Design review of a minibinder against a phage helicase

The surface covered by the binder on this phage helicase from Ligilactobacillus ruminis had two parts: a helix with exposed hydrophobic side chains between charged ones, and a neighbouring region of strand and acidic loop. The binder was a helical protein of 63 residues. All structures and binding effects described here were predicted by computation, and none was measured.

Target sequence, possibly one domain of the helicase: MKLNEEYIKVRDAKANEIGWARVEGDKIFLDNDFKNYEVGQEIKVNDEGEIVWAGPTLEERVKALDEKKKAEKLAENEKFVGAKVIRKDGVKGVATKATLEGITIEFEDGTSRRWQKDAVESHLEK

Starting binder sequence: SDEEGRREIRGMLRIFAKGPYDRAAEEFVFNYLFNLLIDNEITSKVYLELHYETRDVFRRLRQ

Modelled complex:
């Protein structure tokens, strides 16, 4: 995808700063460092070019992606709660809870272990 | 891995830092880096680290 090369002047009157932003379709992205914003941040401007809104920073977007990945990992582990497994030595167990770190198996011999998803899958009771 | 991602990106940056500024090279490095994050090859911490390194290299070349 080719980037739009149209540039416009924008300003942050609160910080008395003027700089450039790149127009891409109906969105505008900062091309200068500003005291209150970062390069690449989506913005909106009024008719005079004053910045009136700014989207999430790169760090905020990466944090949101990280939280989404954690939620997805937790949801995958949670699918195994209730699963019945057999340990290599024949002892039976049941998955009782899930966290980001793994799946807790309570075995009939009274031991408790945290297994990863792949270990649970490979030891499922037939 | 984080260390493999650092090695790959920094290797590219060493080549491109010699100049001159090339917009296609900048786009390539940022896209490659983002794909490492999306594919879970690197952590978000290392992604941010390398993103800012990449930005700084190409910003210097544009001056």
């Amino acid at each position: 995808m080719k980037l739009n090369e149209e540039y416009i002047k924008v300003r942050d009157a609160k910080a008395n700063e003027i700089g450039w932003a790149r127009v891409e379709g109906d969105k505008i992205f900062l091309d200068n460092d500003f005291k209150n914003y970062e390069v690449g941040q989506e913005i909106k401007v009024n008719d005079e070019g004053e910045i009136v809104w700014a989207g999430p920073t790169l760090e905020e977007r990466v944090k949101a992606l990280d939280e989404k990945k954690k939620a997805e990992k937790l949801a995958e582990n949670e699918k195994f709660v209730g699963a019945k497994v057999i340990r290599k030595d024949g002892v039976k167990g049941v998955a009782t809870k899930a966290t980001l770190e793994g799946i807790t198996i309570e075995f009939e011999d009274g031991t408790s272990r945290r297994w990863q998803k792949d270990a649970v899958e490979s030891h499922l009771e037939k | 891995s984080d260390e493999e991602g650092r090695r790959e990106i920094r290797g590219m940056l060493r080549i491109f830092a010699k100049g001159p500024y090339d917009r296609a090279a900048e786009e390539f490095v940022f896209n490659y880096l983002f794909n490492l994050l999306i594919d879970n090859e690197i952590t978000s911490k290392v992604y941010l680290e390398l993103h800012y390194e990449t930005r700084d290299v190409f910003r210097r070349l544009r001056q």

Initially, binder Leu37 lay against target Leu65, while binder Tyr47, Leu48, His51 and Tyr52 covered the area around target Leu58 and Val62. Binder Asn40 and Ser44 hydrogen-bonded to target Lys69 and Asp66, respectively, and binder Arg59 paired with target Asp33. Each mutant was made from, and compared with, the best design at that point, called the parent sequence. Residues below belong to the binder unless assigned to the target.

The first mutant combined p.Asp22Ser, in a loop, with p.Phe34Trp, in helix 2. Neither original residue touched the target consistently. Predicted affinity increased, and both substitutions entered the parent sequence. The binder shifted, Trp34 rested on target Leu65, and Arg59 traded its salt bridge for a hydrogen bond to the backbone of target Asp31. The larger ring probably reached hydrophobic surface that phenylalanine missed, although Ser22 could have helped without making contact.

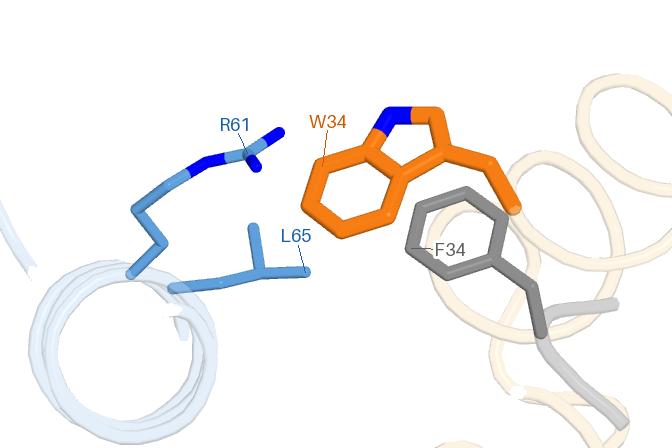
The p.Phe34Trp substitution beside target Arg61 and Leu65, with the old side chain gray, the new one orange and target residues blue. In every panel, a dashed line is a polar contact in that particular model; the text counts only contacts that most of the models share.

In helix 3, p.Leu61Tyr was paired with p.Arg62Lys. Leu61 had no regular partner, whereas Arg62 engaged target Tyr7 and formed a salt bridge with target Asp31. Predicted affinity was essentially unchanged, so the parent sequence stayed. Neither new residue held a contact, but salt bridges from Arg23 to target Glu5 and from Arg59 to target Asp33 may have compensated.

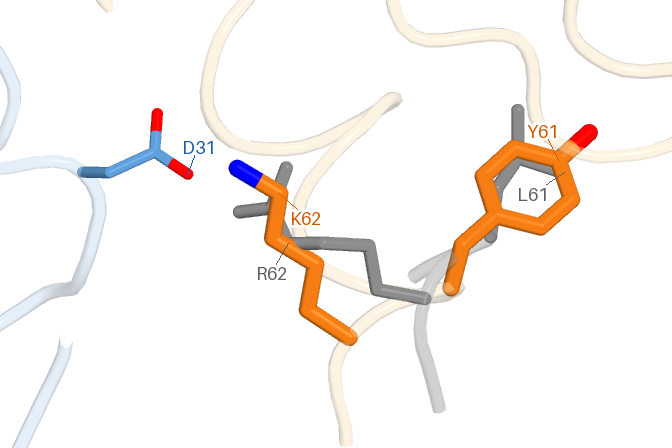
The p.Arg62Lys and p.Leu61Tyr substitutions with target Asp31, the old binder overlaid on the new pose.

Next came p.Glu26Val and p.Leu48Val. Glu26, in helix 2, grazed target Tyr7, and Leu48, in helix 3, lay across target Leu58 and Glu59. The pair decreased predicted affinity and was dropped. In a shifted pose, Val26 only brushed target Asp31, and Val48 kept target Leu58 alone, suggesting that valine was too short to fill the leucine's place.

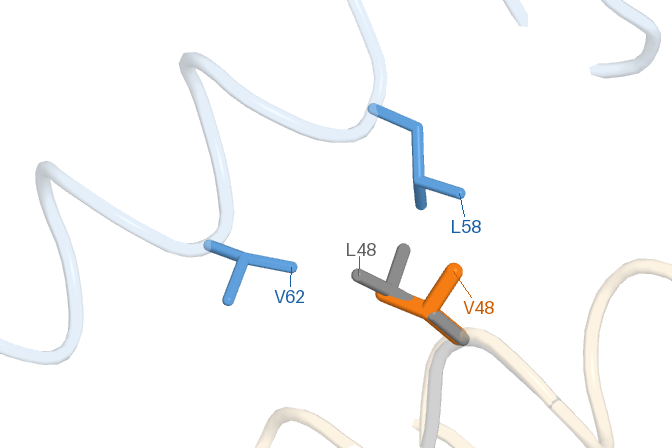
The p.Leu48Val substitution near target Leu58 and Val62, the old binder overlaid on the new pose.

The substitution p.Ala17Ser, at a noncontacting site in helix 1, accompanied p.Trp34Phe, which replaced the ring on target Leu65. Predicted affinity decreased, and neither was kept. Ser17 and Phe34 both lacked lasting target contacts. Since Ser22 was still present, the result pointed toward tryptophan as the source of the earlier gain, though a cost from Ser17 remained possible.

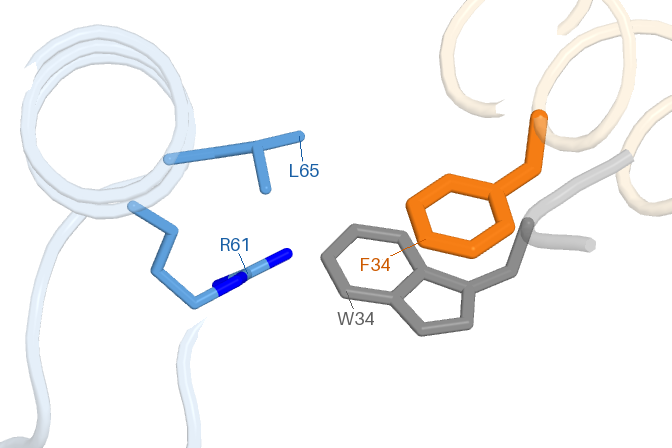
The p.Trp34Phe substitution beside target Arg61 and Leu65.

Another mutant carried p.Leu37Ser and p.Arg62Phe. Leu37, in helix 2, covered target Val62 and Leu65 and made a backbone hydrogen bond with target Lys69, while Arg62 engaged target Tyr7 and Asp31. A large decrease in predicted affinity ruled the pair out. The binder could not be placed reliably, perhaps because it had lost both a hydrophobic anchor and a charge pair.

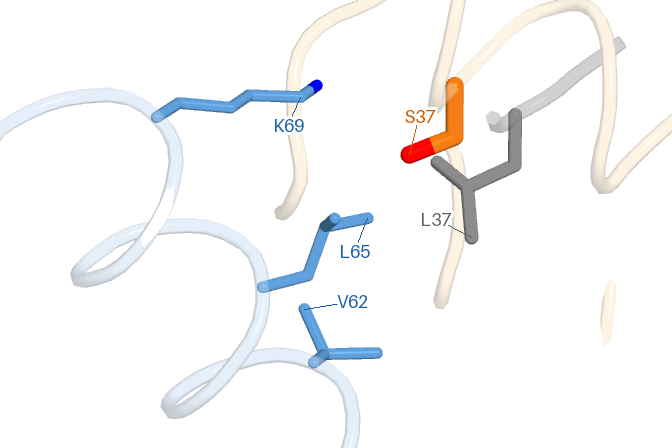
The p.Leu37Ser substitution with target Val62, Leu65 and Lys69.

The substitutions p.Pro20Gly and p.Glu26Arg changed a loop proline with no target partner and the glutamate that skimmed target Tyr7. Predicted affinity increased, making this the parent sequence. Arg26 formed a salt bridge with target Asp31 and hydrogen-bonded to its backbone, and Arg59 regained target Asp33. Reversing a negative charge beside an acidic loop was the likeliest explanation, although Gly20, itself out of contact, may have let the binder adjust.

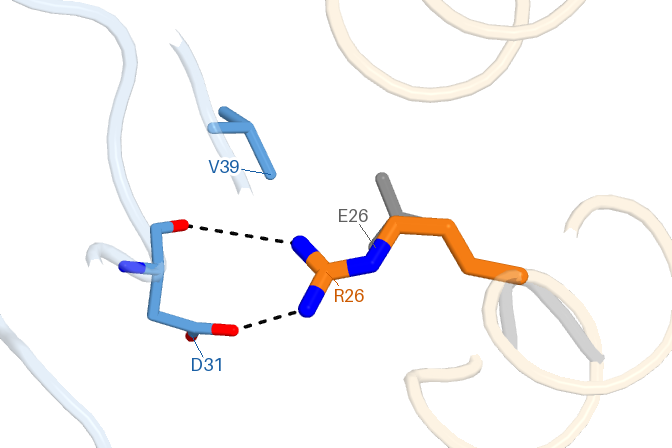
The p.Glu26Arg substitution near target Asp31 and Val39, the old binder overlaid on the new pose.

Loop residue Asn40, which leaned on and hydrogen-bonded to target Lys69, was then changed by p.Asn40Arg, while p.Arg55Tyr replaced a helix 3 residue that just reached target Asp33. Predicted affinity decreased sharply, and both were discarded. No dependable complex emerged. Arginine beside the target's lysine could have introduced repulsion, but the tyrosine's effect was not separated.

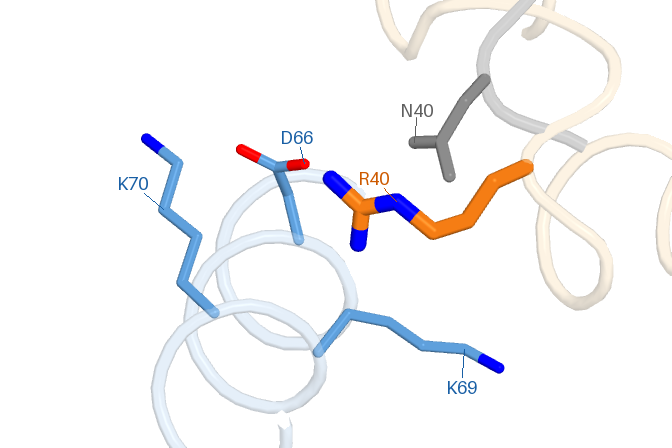
The p.Asn40Arg substitution with target Asp66, Lys69 and Lys70.

Two hydrophobic residues without sustained target contacts were shortened by p.Leu33Ala, in helix 2, and p.Ile42Val, in the following loop. Predicted affinity increased greatly, and both joined the parent sequence. Neither new side chain reached the target, but Phe30 now met target Val39 and Leu48 met target Val62, while Glu27 lost its salt bridge to target Arg22. The helices may have settled differently with less bulk, though the contacts did not clearly explain so large a gain.

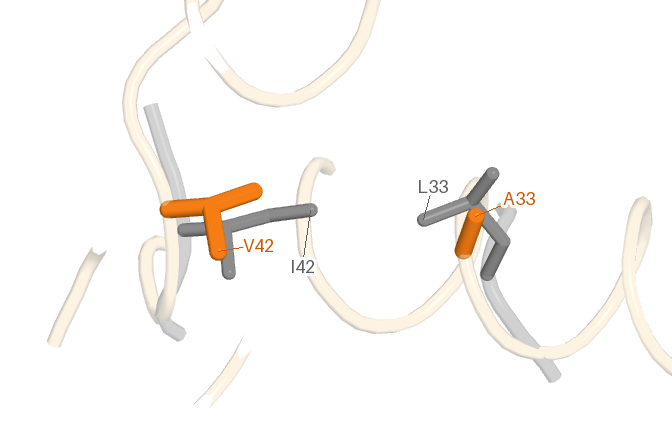
The p.Leu33Ala and p.Ile42Val substitutions, with no target residue close enough to draw.

In helix 2, p.Arg26Ser replaced the arginine paired with target Asp31, and p.Ile38Leu altered a residue resting on target Leu65. This mutant showed a large decrease in predicted affinity and was set aside. Leu38 preserved the hydrophobic contact, but Ser26 had no partner, and Arg62 also let go of target Asp31. Disengagement from the acidic loop seemed the main cost.

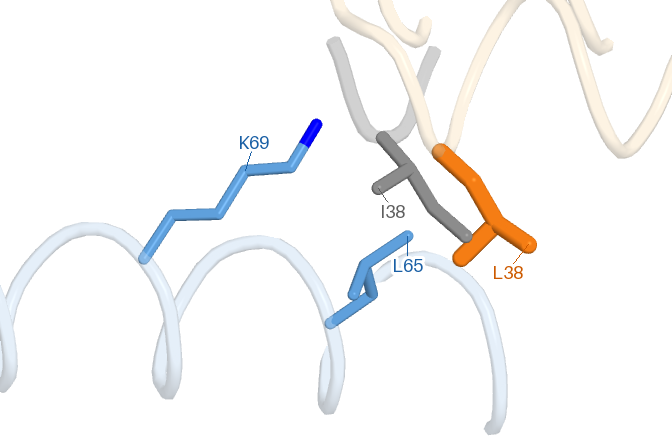
The p.Ile38Leu substitution beside target Leu65 and Lys69.

The same p.Arg26Ser substitution, at the contact with target Asp31, was also combined with p.Trp34Phe, where tryptophan now spanned target Arg61 and Leu65. Predicted affinity decreased steeply, leaving the parent sequence in place. Neither replacement held on to the target, and Arg23 lost its packing against target Tyr7 and Asp31. Both parts of the interface probably suffered.

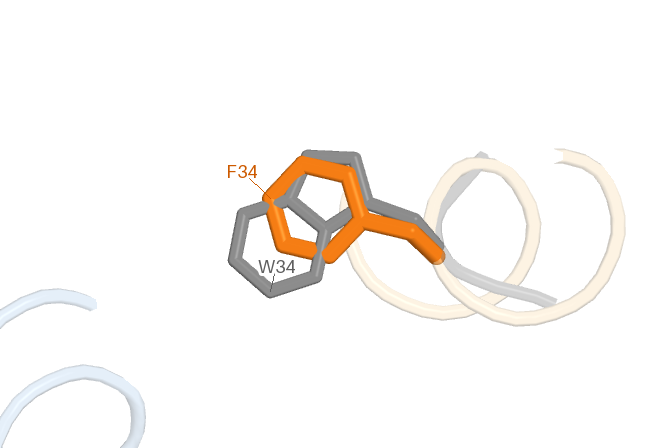
The p.Trp34Phe substitution, the old binder overlaid on the new pose, with no target residue near enough to show.

With p.Arg26Glu and p.Glu41Asp, the partner of target Asp31 reverted to glutamate and a noncontacting loop residue was shortened. The result was a large decrease in predicted affinity, and neither was retained. Neither acid engaged the target, and Phe30 left target Val39. This fitted a preference for positive charge at position 26, with any effect of Asp41 unresolved.

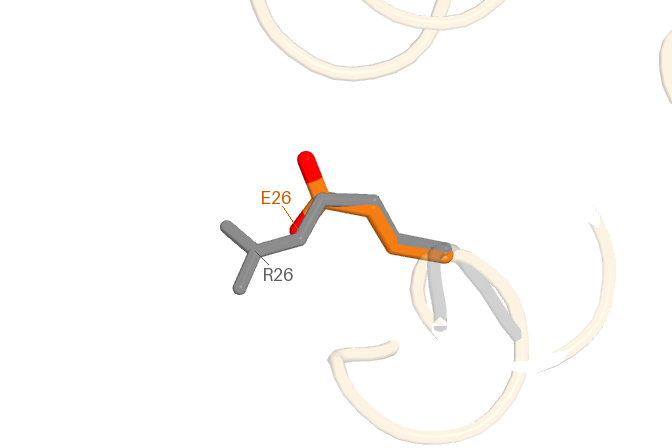
The p.Arg26Glu substitution, the old binder overlaid on the new pose, with no target residue within drawing range.

In helix 3, p.Tyr47Arg replaced the ring covering target Leu58 and Val62, and p.Arg55Lys changed a marginal contact with target Asp33 and Val39. Predicted affinity decreased greatly, so the mutant was rejected. Its position on the target was uncertain. Putting a charge over hydrophobic surface seemed more disruptive than exchanging two basic residues at the edge.

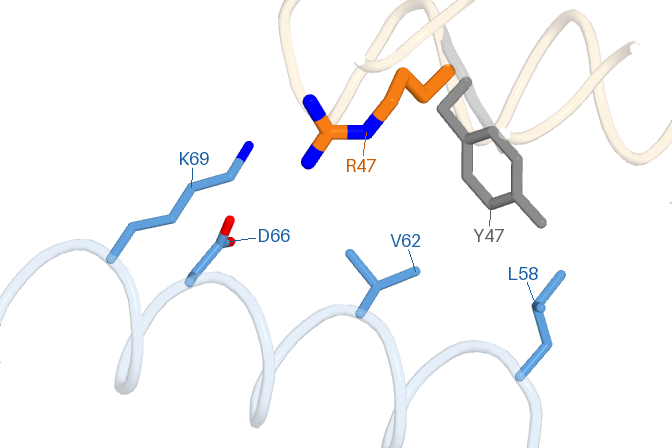
The p.Tyr47Arg substitution, overlaid on the parent pose, with target Leu58, Val62, Asp66 and Lys69.

The pair p.Arg23Asn and p.Ser44Tyr altered both parts of the interface. Arg23, in helix 2, hydrogen-bonded to target Tyr7 and paired with target Asp31, while Ser44, in helix 3, hydrogen-bonded to target Asp66. A steep decrease in predicted affinity followed, and the pair was dropped. No credible pose was found. Asparagine lacked arginine's charge and reach, and tyrosine may have been too bulky for the serine's site.

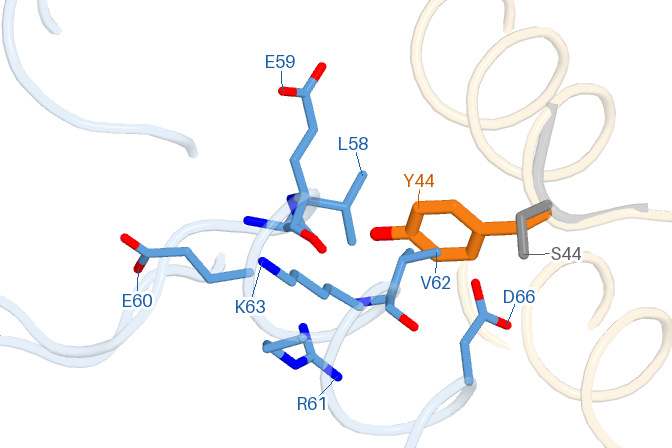
The p.Ser44Tyr substitution, overlaid on the parent pose, with target residues including Glu59, Val62, Lys63 and Asp66.

Two aromatic residues were replaced in p.Trp34Ile and p.Tyr52Gly, the first lying on target Arg61 and Leu65 and the second on target Leu58. Predicted affinity decreased sharply, and the parent sequence stood. The complex could not be modelled with confidence. Lost hydrophobic coverage was a plausible cause, and glycine may also have destabilized helix 3.

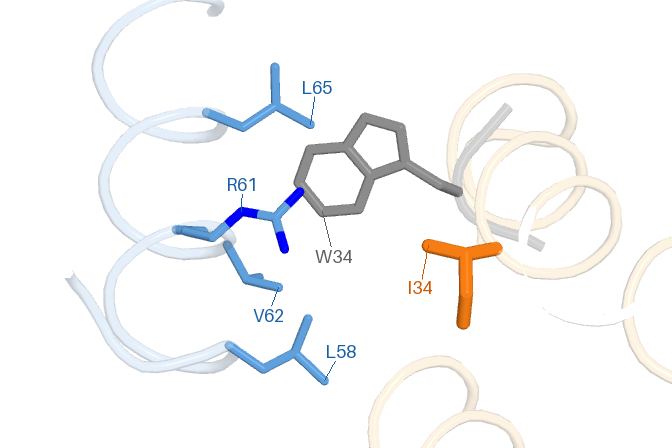
The p.Trp34Ile substitution, overlaid on the parent pose, with target Leu58, Arg61, Val62 and Leu65.

The combination of p.Arg26Lys and p.Trp34Phe revisited the arginine at target Asp31 and the tryptophan at target Arg61 and Leu65. It decreased predicted affinity greatly and was not kept. Lys26 reproduced the arginine's salt bridge and hydrogen bond, whereas Phe34 made no stable contact and Leu37 lost target Val62. This again implicated the loss of tryptophan, without proving lysine equal to arginine.

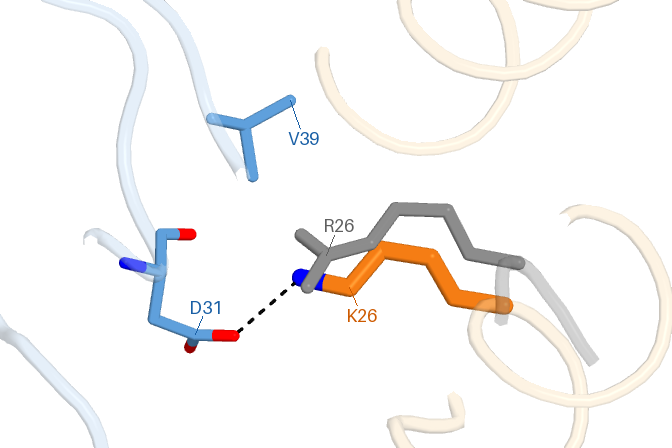
The p.Arg26Lys substitution beside target Asp31 and Val39.

In the mutant with p.Ser44Gln and p.Tyr52Phe, the original serine had hydrogen-bonded to target Asp66 and the tyrosine had rested on target Leu58. There was a large decrease in predicted affinity, and neither substitution went forward. Phe52 kept its contact, but Gln44 gave up the hydrogen bond and lay against target Val62, which Leu48 no longer reached. Position 44 thus appeared to suit a small polar residue.

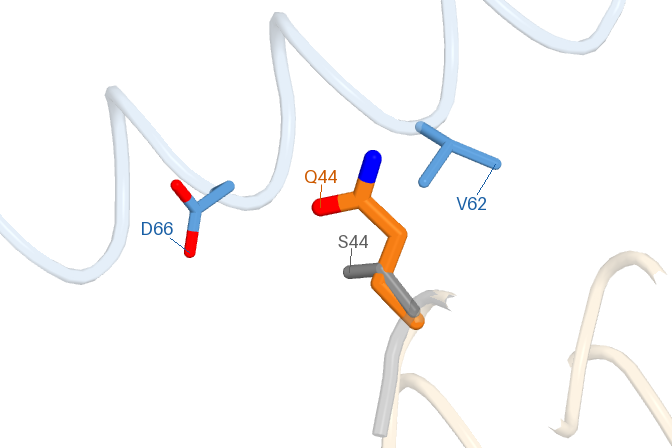
The p.Ser44Gln substitution beside target Val62 and Asp66.

The substitutions p.Arg23Lys and p.Ile38Arg changed the arginine engaging target Tyr7 and Asp31 and the isoleucine on target Leu65. Predicted affinity decreased, and the parent sequence was retained. Lys23 only brushed its former partners, and Arg38 scarcely met target Leu65 and Lys69. Lysine probably could not replace arginine's broad hydrogen-bonding group, while a charge at position 38 seemed poorly matched to leucine.

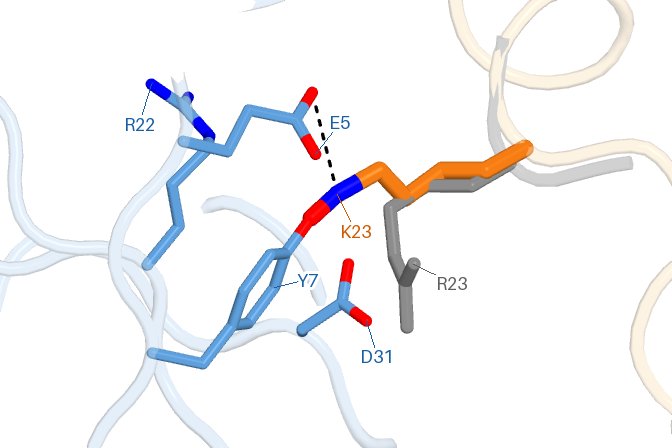
The p.Arg23Lys substitution with target Glu5, Tyr7, Arg22 and Asp31.

The isoleucine on target Leu65 was also changed by p.Ile38Val, alongside p.Leu48Asp at the leucine covering target Leu58, Glu59 and Val62. Predicted affinity decreased greatly, and both were discarded. The binder had no reliable placement. Burying aspartate against hydrophobic residues and beside a glutamate was probably costly, and the shorter Val38 may have added to the loss.

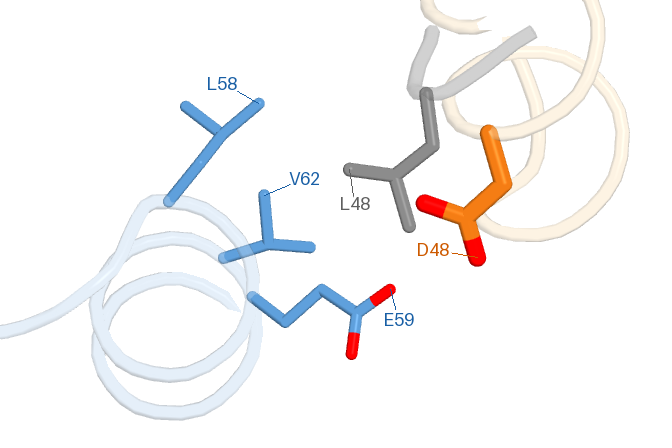
The p.Leu48Asp substitution, overlaid on the parent pose, with target Leu58, Glu59 and Val62.

The best design overall carried p.Pro20Gly, p.Asp22Ser, p.Glu26Arg, p.Leu33Ala, p.Phe34Trp and p.Ile42Val. Its interface was modelled with confidence, and its predicted affinity was far higher than that of the starting binder.

Final binder sequence: SDEEGRREIRGMLRIFAKGGYSRAAREFVFNYAWNLLIDNEVTSKVYLELHYETRDVFRRLRQ

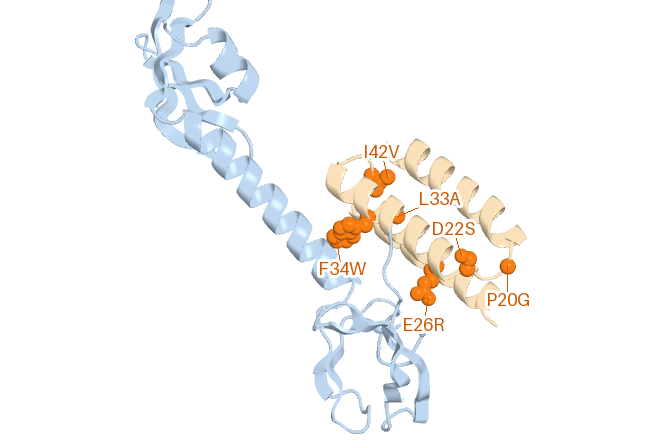
The whole final complex, with the target pale blue, the binder pale orange and side chains that differ from the start shown as orange spheres.

On the target's helix, the predictions favored broad hydrophobic coverage: Trp34, Leu37 and Ile38 around target Leu65, and Tyr47, Leu48, His51 and Tyr52 around target Leu58 and Val62. Small polar residues bordered this patch, with Ser44 meeting target Asp66 and Asn40 meeting target Lys69. At the acidic loop they favored long, positive side chains, particularly Arg23 and Arg26 at target Asp31. Arg62 joined them, though it had seemed replaceable earlier, while Arg59 paired with target Asp33 and Phe30 covered target Val39. The smaller Ala33 and Val42 were favored together despite making no direct contact.

The predictions disfavored mutants with charges on the hydrophobic patch, smaller residues at positions 34, 37 or 48, larger ones at 44, arginine at 40, or no positive charge at 26. Because every mutant carried two substitutions, these preferences remained inferences, with the most consistent support for tryptophan at position 34 and a basic residue at position 26.